Researcher: This site on a bacterial ester cyclase mixes loops, strands and a little helix, with exposed backbone among charged and nonpolar side chains. How does an antibody Fv satisfy the polar groups while covering the rest?

The target sequence is MDNGPAGMIYFFNDILRPAMPDIHVTIRQQLSEGDLVTTRKTISGTQCGALLGIPATGRAVNIVVIDIVRVKDGKYLEHWGITSLPEVLSQLQN

The starting Fv is VH: QVQLVQSGAEVKKPGESVKVSCKASGYTFTDKTMHWVRQAPGQGLEWMGWIYPRADVTQYNEKFKGRVTITADKSTSTAYMELSSLRSEDTAVYYCARKTFAFDYWGQGTTVTVSS VL: DIQMTQSPSSLSASVGDRVTITCKASQNIDDFLAWYQQKPGKAPKLLISSADDLQSGVPSRFSGSGSGTDFTLTISSLQPEDFATYFCQQYGDGPYTFGQGTKVEIK

This is the structural model for those sequences.
Amino acid sequence: MDNGPAGMIYFFNDILRPAMPDIHVTIRQQLSEGDLVTTRKTISGTQCGALLGIPATGRAVNIVVIDIVRVKDGKYLEHWGITSLPEVLSQLQN
Amino acid sequence: QVQLVQSGAEVKKPGESVKVSCKASGYTFTDKTMHWVRQAPGQGLEWMGWIYPRADVTQYNEKFKGRVTITADKSTSTAYMELSSLRSEDTAVYYCARKTFAFDYWGQGTTVTVSS
Amino acid sequence: DIQMTQSPSSLSASVGDRVTITCKASQNIDDFLAWYQQKPGKAPKLLISSADDLQSGVPSRFSGSGSGTDFTLTISSLQPEDFATYFCQQYGDGPYTFGQGTKVEIK
């Protein structure tokens, strides 16, 4: 899902934000060990516009994200993550 | 800084319509949904519907069954709520409210009195 | 529709008291719950969003907790300006619904 900084910016700004005008991210936990950073976060919003082919529902959602990134000299070298986005999209279709 | 300014009080008779305006300032009008909430004298709050001005999408409380129409004029940053076929039970204060997560800014309220 | 039931409907308290108001949703609303304060003749004022997220400018004596169906607003030490009516509100799914209110009065 998350394909580095550019992919994250595109997805938030061009996909999520137009559909969810109240979108926001809450950092739940952030841990580091060496050059690895683990972040658990929630992306929240209300679907008031079309989202990935799903017409507006007026429903609020929480998308859970856990990612691990390797950062060296201010650069993102690696990214691994998991998200509840597929489950959220399924719920919006029902 | 954020301000929602509503039109003045109205006195109406049953069967008429009322249109309340809500002019927004201090933020980008098309970036947030605008909601309408009413409160009858001595009663709780009742949500009526919302508009997302950027997408021109609306959702209404089915209780009002097509009597409510919410619109927006992007050029004046103004939302409107029109309630038709008024009844005495529609006597209330009508609020516009901006939603971020919840309703963080409210208009001052518009009193609508429906009496014969 | 999601029904929101507040308890109590009214209470009397003294300045300095700890006040607890509860709100129960008829179905799971995750943390999509807000608390508002309303004084006579005024619009509601947002205190808490997302069940426990205190709005900027709201005193730290206000706190919220809960998720799912059971939620609580706590005022740790009641002040004279806190005598008002308090409403919970769900915004998880339309129609967005409010609790019936809790009037907090001076003892």

Modeller: The structures and binding effects here are computed rather than measured, and may be mistaken. Numbering runs sequentially along each chain. H: and L: mark the binder's heavy and light chains; unprefixed residues are the target's.

Researcher: Would H:K32E, in CDR-H1, be preferred over the starting design?

Modeller: No, it is predicted to bind far worse. H:Lys32 only grazes Pro21, yet glutamate leaves no reliable pose. Reversing the charge near acidic Asp22 may be unfavorable, though that faint contact explains little.

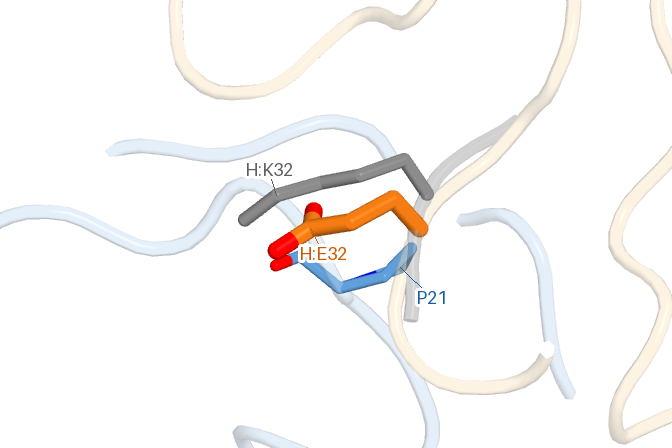
H:K32E beside Pro21, with the old side chain gray, the new one orange and target residues blue. Only one of the repeated predictions is pictured each time, with dashes for its possible hydrogen bonds; a bond that most other predictions lack is treated as absent in the text.

Researcher: Quick check on L:Y96H in CDR-L3: gain, loss or wash?

Modeller: A predicted wash. L:Tyr96 hydrogen-bonds to the Gly58 backbone, while the shorter histidine makes no lasting contact. Contacts with Ala60 also go, but new ones, including an L:Asp30 bond to Asn62, may compensate.

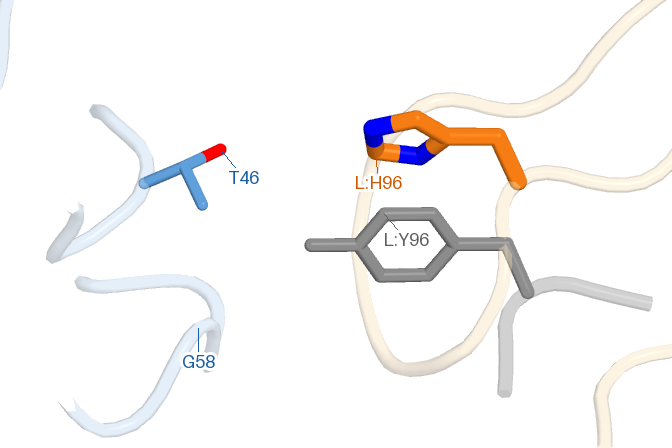
L:Y96H with Thr46 and Gly58.

Researcher: Does H:T33I/L:G92S hold the target more tightly?

Modeller: Seemingly not; its predicted grip stays similar. H:Ile33 adds Pro21 to threonine's packing against Cys48, without evident benefit. L:Ser92 keeps glycine's backbone-to-backbone bond with Ala60, which needs no side chain. The starting design remains the current lead.

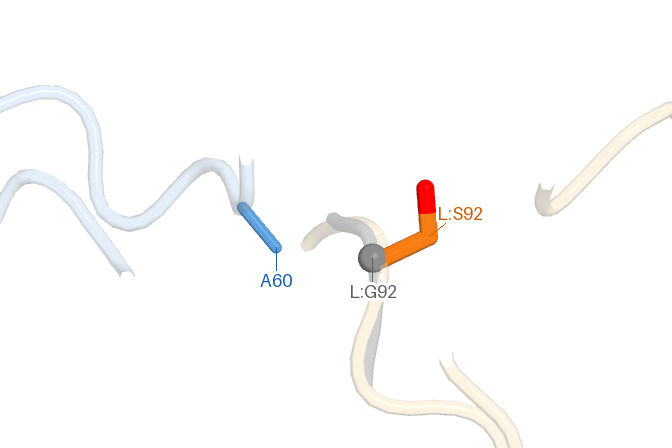
L:G92S beside Ala60.

Researcher: L:D31E/L:G92A: good idea or bad for binding?

Modeller: Good; predicted affinity rises, and this becomes the current lead. In CDR-L1, L:Asp31 only brushes Arg28 and Asn62, whereas the longer glutamate hydrogen-bonds to Asn62. L:Ala92 keeps the Ala60 bond and may stiffen its loop. Either mutation could be responsible.

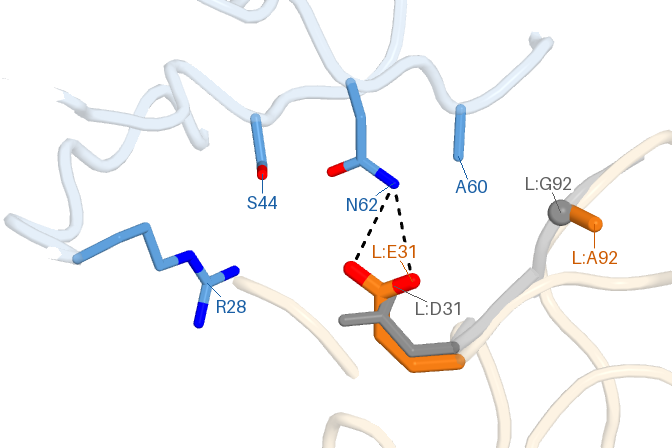
L:D31E/L:G92A with Arg28, Ser44, Ala60 and Asn62.

Researcher: Would H:F101L, in CDR-H3, be favored over the current lead?

Modeller: No, the lead is predicted to bind far better. H:Phe101 rests against Asp22 and His24; with leucine, no convincing pose emerges. Being hydrophobic is apparently not enough here.

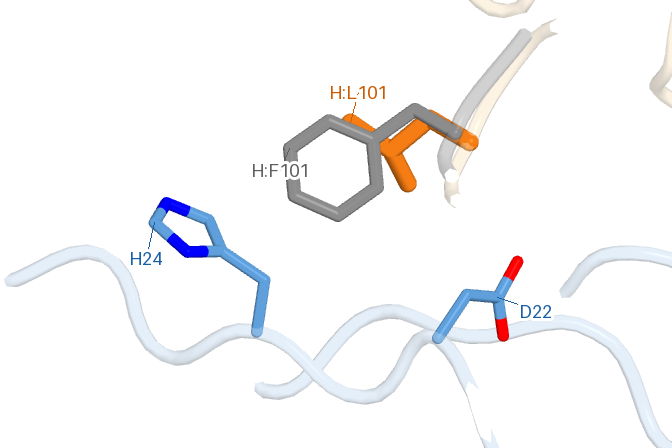
H:F101L laid onto the earlier design's pose, with Asp22 and His24.

Researcher: Is L:F32V/L:Y96T a gain, a loss or a wash?

Modeller: A predicted loss. L:Phe32 covers the strand at Ala60, Val61 and Asn62, and L:Tyr96 reaches Gly58. Neither smaller replacement keeps steady contact, and hydrogen bonds to Thr57, Ala60 and Asn62 disappear too. Shortening both probably leaves this side poorly supported.

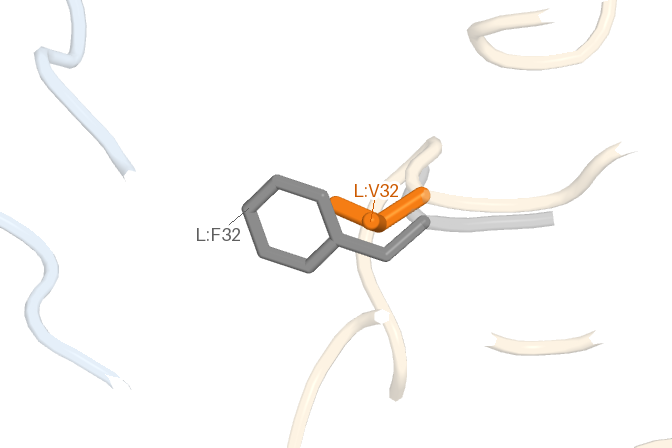
L:F32V, with the old binder laid onto the new pose and no target residue close enough to draw.

Researcher: Does H:F101K/L:D93L tighten the hold?

Modeller: Seemingly not; the predicted grip loosens greatly, with no dependable pose. The pair removes both the ring against His24 and L:Asp93, which lies against the oppositely charged Arg59. Either change might account for it.

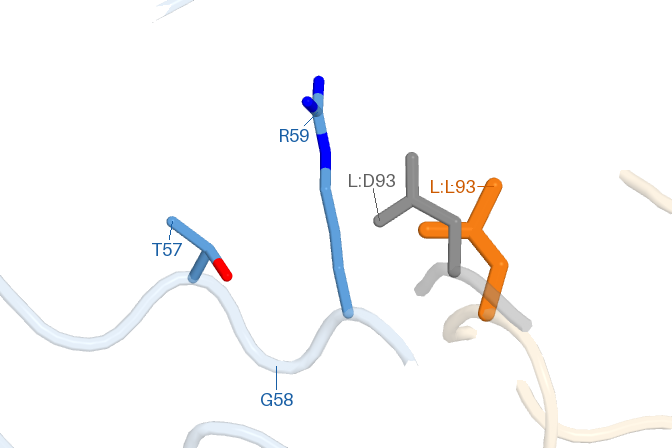
L:D93L with Thr57, Gly58 and Arg59.

Researcher: Is H:A55Q, in CDR-H2, a good idea?

Modeller: Yes, modelled affinity rises, and it joins the current lead. H:Ala55 makes no stable contact. Glutamine hydrogen-bonds to the backbones of Pro18 and Ala50 and lies against Gly49. Its length and amide, which can both donate and accept hydrogen bonds, seem well suited to this exposed backbone.

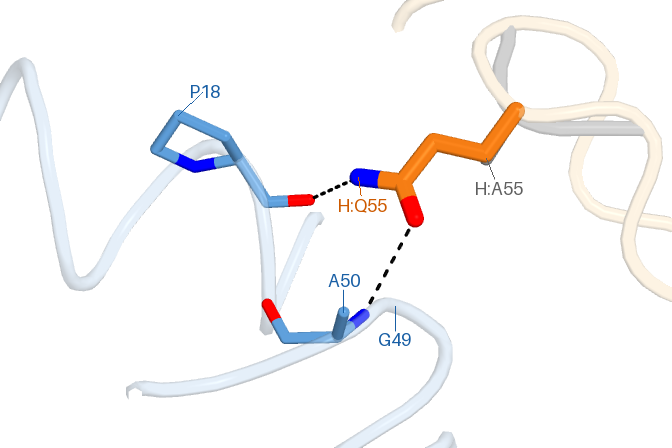
H:A55Q with Pro18, Gly49 and Ala50.

Researcher: Would H:K99L/L:F32E engage the target better than the current lead?

Modeller: No, predicted binding is far worse. In CDR-H3, H:Lys99 forms a salt bridge with Asp22 and a hydrogen bond to Thr46; leucine merely sits against Asp22. L:Glu32 gives up phenylalanine's strand packing and bonds to His24. Contacts rearrange elsewhere too, but the new ones apparently cannot replace the charge pair and aromatic cover.

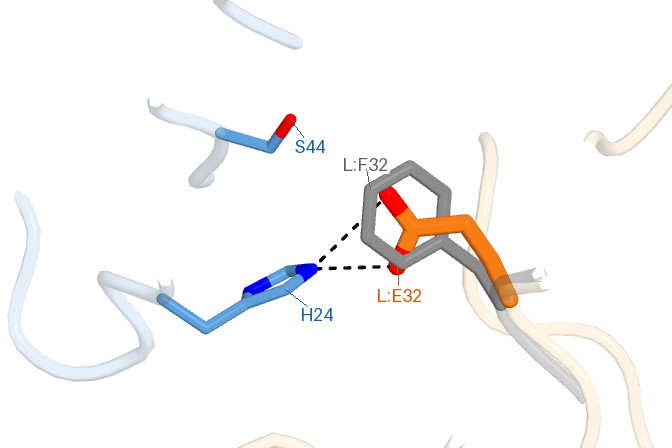
L:F32E with His24 and Ser44, the old binder laid onto the new pose.

Researcher: Gain, loss or wash for H:Y52F/L:G94D?

Modeller: A loss, by prediction. In CDR-H2, H:Phe52 still meets Pro21 and Cys48, but loses tyrosine's hydrogen bond to the Pro18 backbone and its contact with Gly49. L:Asp94, like glycine, only skims the target, while H:Gln59 switches its bond from Thr57 to Ala56. The missing hydroxyl is a plausible cause, though not isolated.

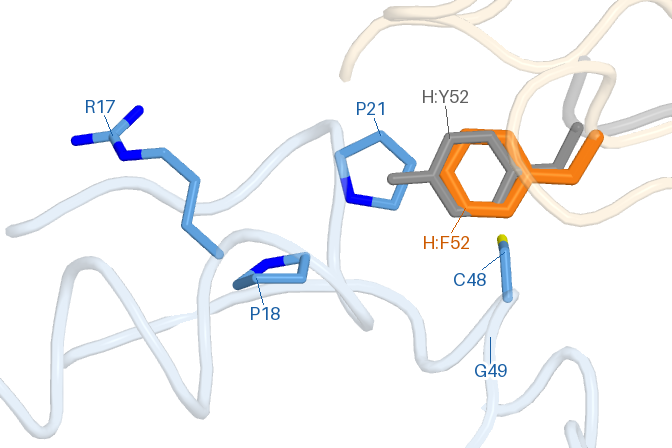
H:Y52F with Arg17, Pro18, Pro21, Cys48 and Gly49.

Researcher: Does H:D31E, in CDR-H1, grip more firmly?

Modeller: Apparently not; the modelled grip is about the same. Both acids make only glancing contact with Pro21, so the added length finds no partner.

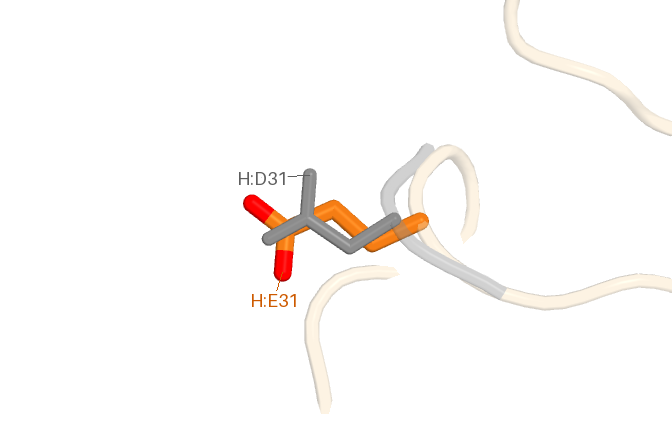
H:D31E, with no target residue close enough to draw.

Researcher: H:T100N/H:F101Q: good or bad for binding?

Modeller: Good; predicted affinity improves, and both carry forward. H:Asn100, like threonine, hardly meets Asp22. H:Gln101 trades the ring's packing on His24 for hydrogen bonds with Asp22, using its own backbone and also engaging that residue's backbone. H:Lys32 now bonds to the Pro21 backbone as well. This polar network may supply what leucine could not, although the two mutations share the credit.

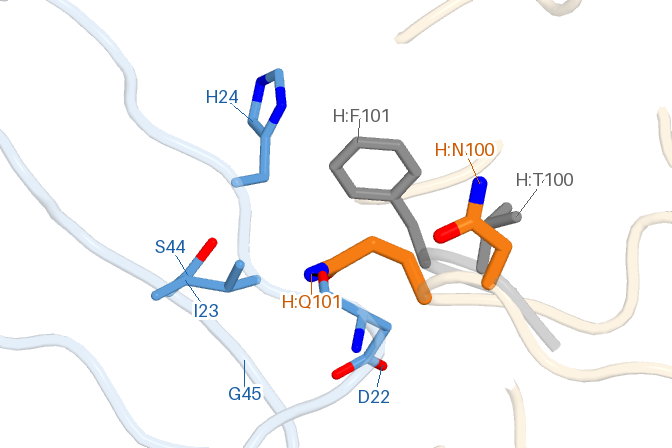
H:T100N/H:F101Q with Asp22, Ile23, His24, Ser44 and Gly45.

Researcher: Would L:E31S be preferred over the current lead?

Modeller: No, neither is predicted to bind better, so L:Glu31 stays. Serine loses the Asn62 hydrogen bond and finds no replacement. That bond therefore looks dispensable here, a caution against crediting it with the earlier gain.

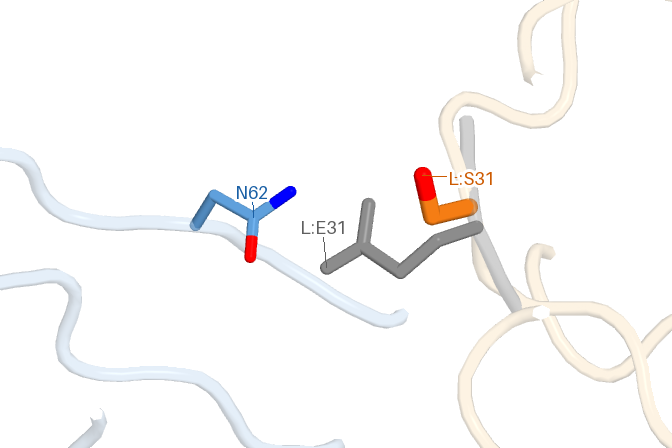
L:E31S beside Asn62.

Researcher: And L:A92W/L:Y96T: gain, loss or wash?

Modeller: A predicted loss. L:Trp92 keeps the backbone bond to Ala60 and adds packing there, but L:Thr96 loses the Gly58 bond. L:Glu31 releases Asn62, and L:Phe32 loses Val61 while gaining Ser44. Tryptophan's bulk or threonine's small size could be responsible; since histidine was tolerated at L:96, the Gly58 bond alone is an unlikely explanation.

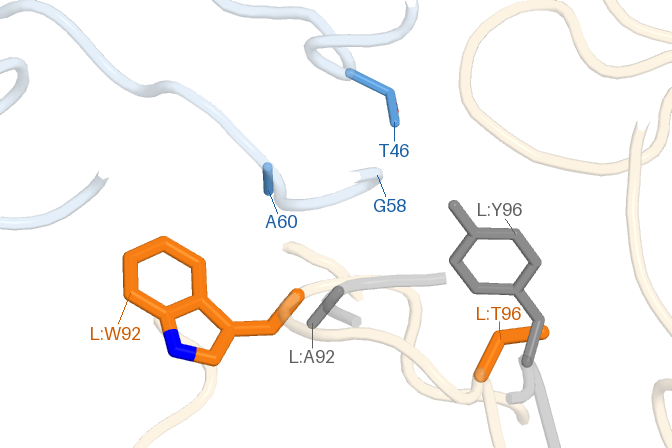
L:A92W/L:Y96T with Thr46, Gly58 and Ala60.

Researcher: Does H:K32F/H:N100Y hold on more tightly?

Modeller: Seemingly not; predicted binding falls sharply, and no trustworthy pose remains. Phenylalanine cannot supply H:Lys32's bond to the Pro21 backbone, and tyrosine adds bulk where asparagine only skirts Asp22. The effects are inseparable, though both replacements of H:Lys32 accompany large losses.

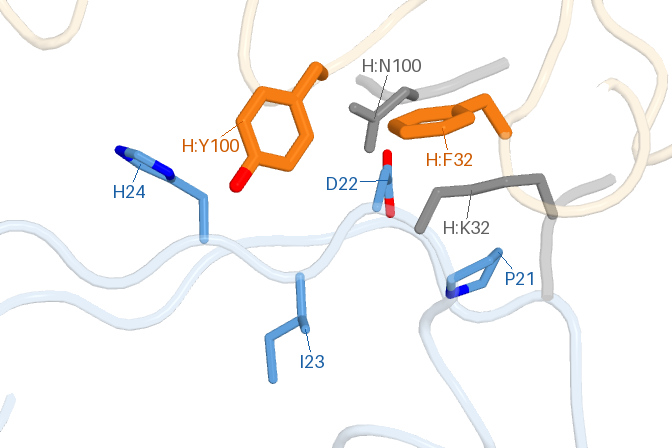
H:K32F/H:N100Y with Pro21, Asp22, Ile23 and His24.

Researcher: Which design comes out best overall?

Modeller: The one carrying H:A55Q/H:T100N/H:F101Q/L:D31E/L:G92A. It is predicted to bind far better than the start, with a confidently modelled interface.

Its sequence is VH: QVQLVQSGAEVKKPGESVKVSCKASGYTFTDKTMHWVRQAPGQGLEWMGWIYPRQDVTQYNEKFKGRVTITADKSTSTAYMELSSLRSEDTAVYYCARKNQAFDYWGQGTTVTVSS VL: DIQMTQSPSSLSASVGDRVTITCKASQNIDEFLAWYQQKPGKAPKLLISSADDLQSGVPSRFSGSGSGTDFTLTISSLQPEDFATYFCQQYADGPYTFGQGTKVEIK

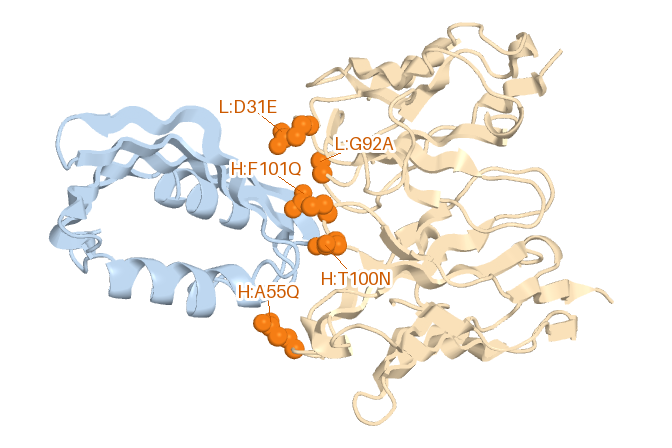
The whole final complex, with the target pale blue, the binder pale orange and side chains that differ from the start as orange spheres.

Researcher: What does this target want from a binder?

Modeller: The predictions favor hydrogen bonds to exposed backbone, supported by aromatic packing. Around Pro21 and Asp22, they favor lysines at H:32 and H:99, with H:Gln101 alongside H:Asn100. Near Pro18 and the Cys48 loop, they favor H:Tyr52 and the long amide of H:Gln55. H:Thr33 and H:Trp50 cover Cys48 and H:Gln59 bonds to Thr57, though the latter two are never varied.

Along the Arg59 to Asn62 strand, the favored arrangement has aromatic L:Phe32, acidic L:Asp93 and a small residue at L:92 that pairs backbones with Ala60. Nearby, L:96 accepts tyrosine or histidine. H:31 and L:31 show some latitude.

The predictions argue against glutamate at H:32 and leucine at H:101. Less certainly, because those mutations come in pairs, they also discourage removing H:Lys99's charge or H:Tyr52's hydroxyl, and replacing the rings at L:32 and L:96 with nonaromatic side chains.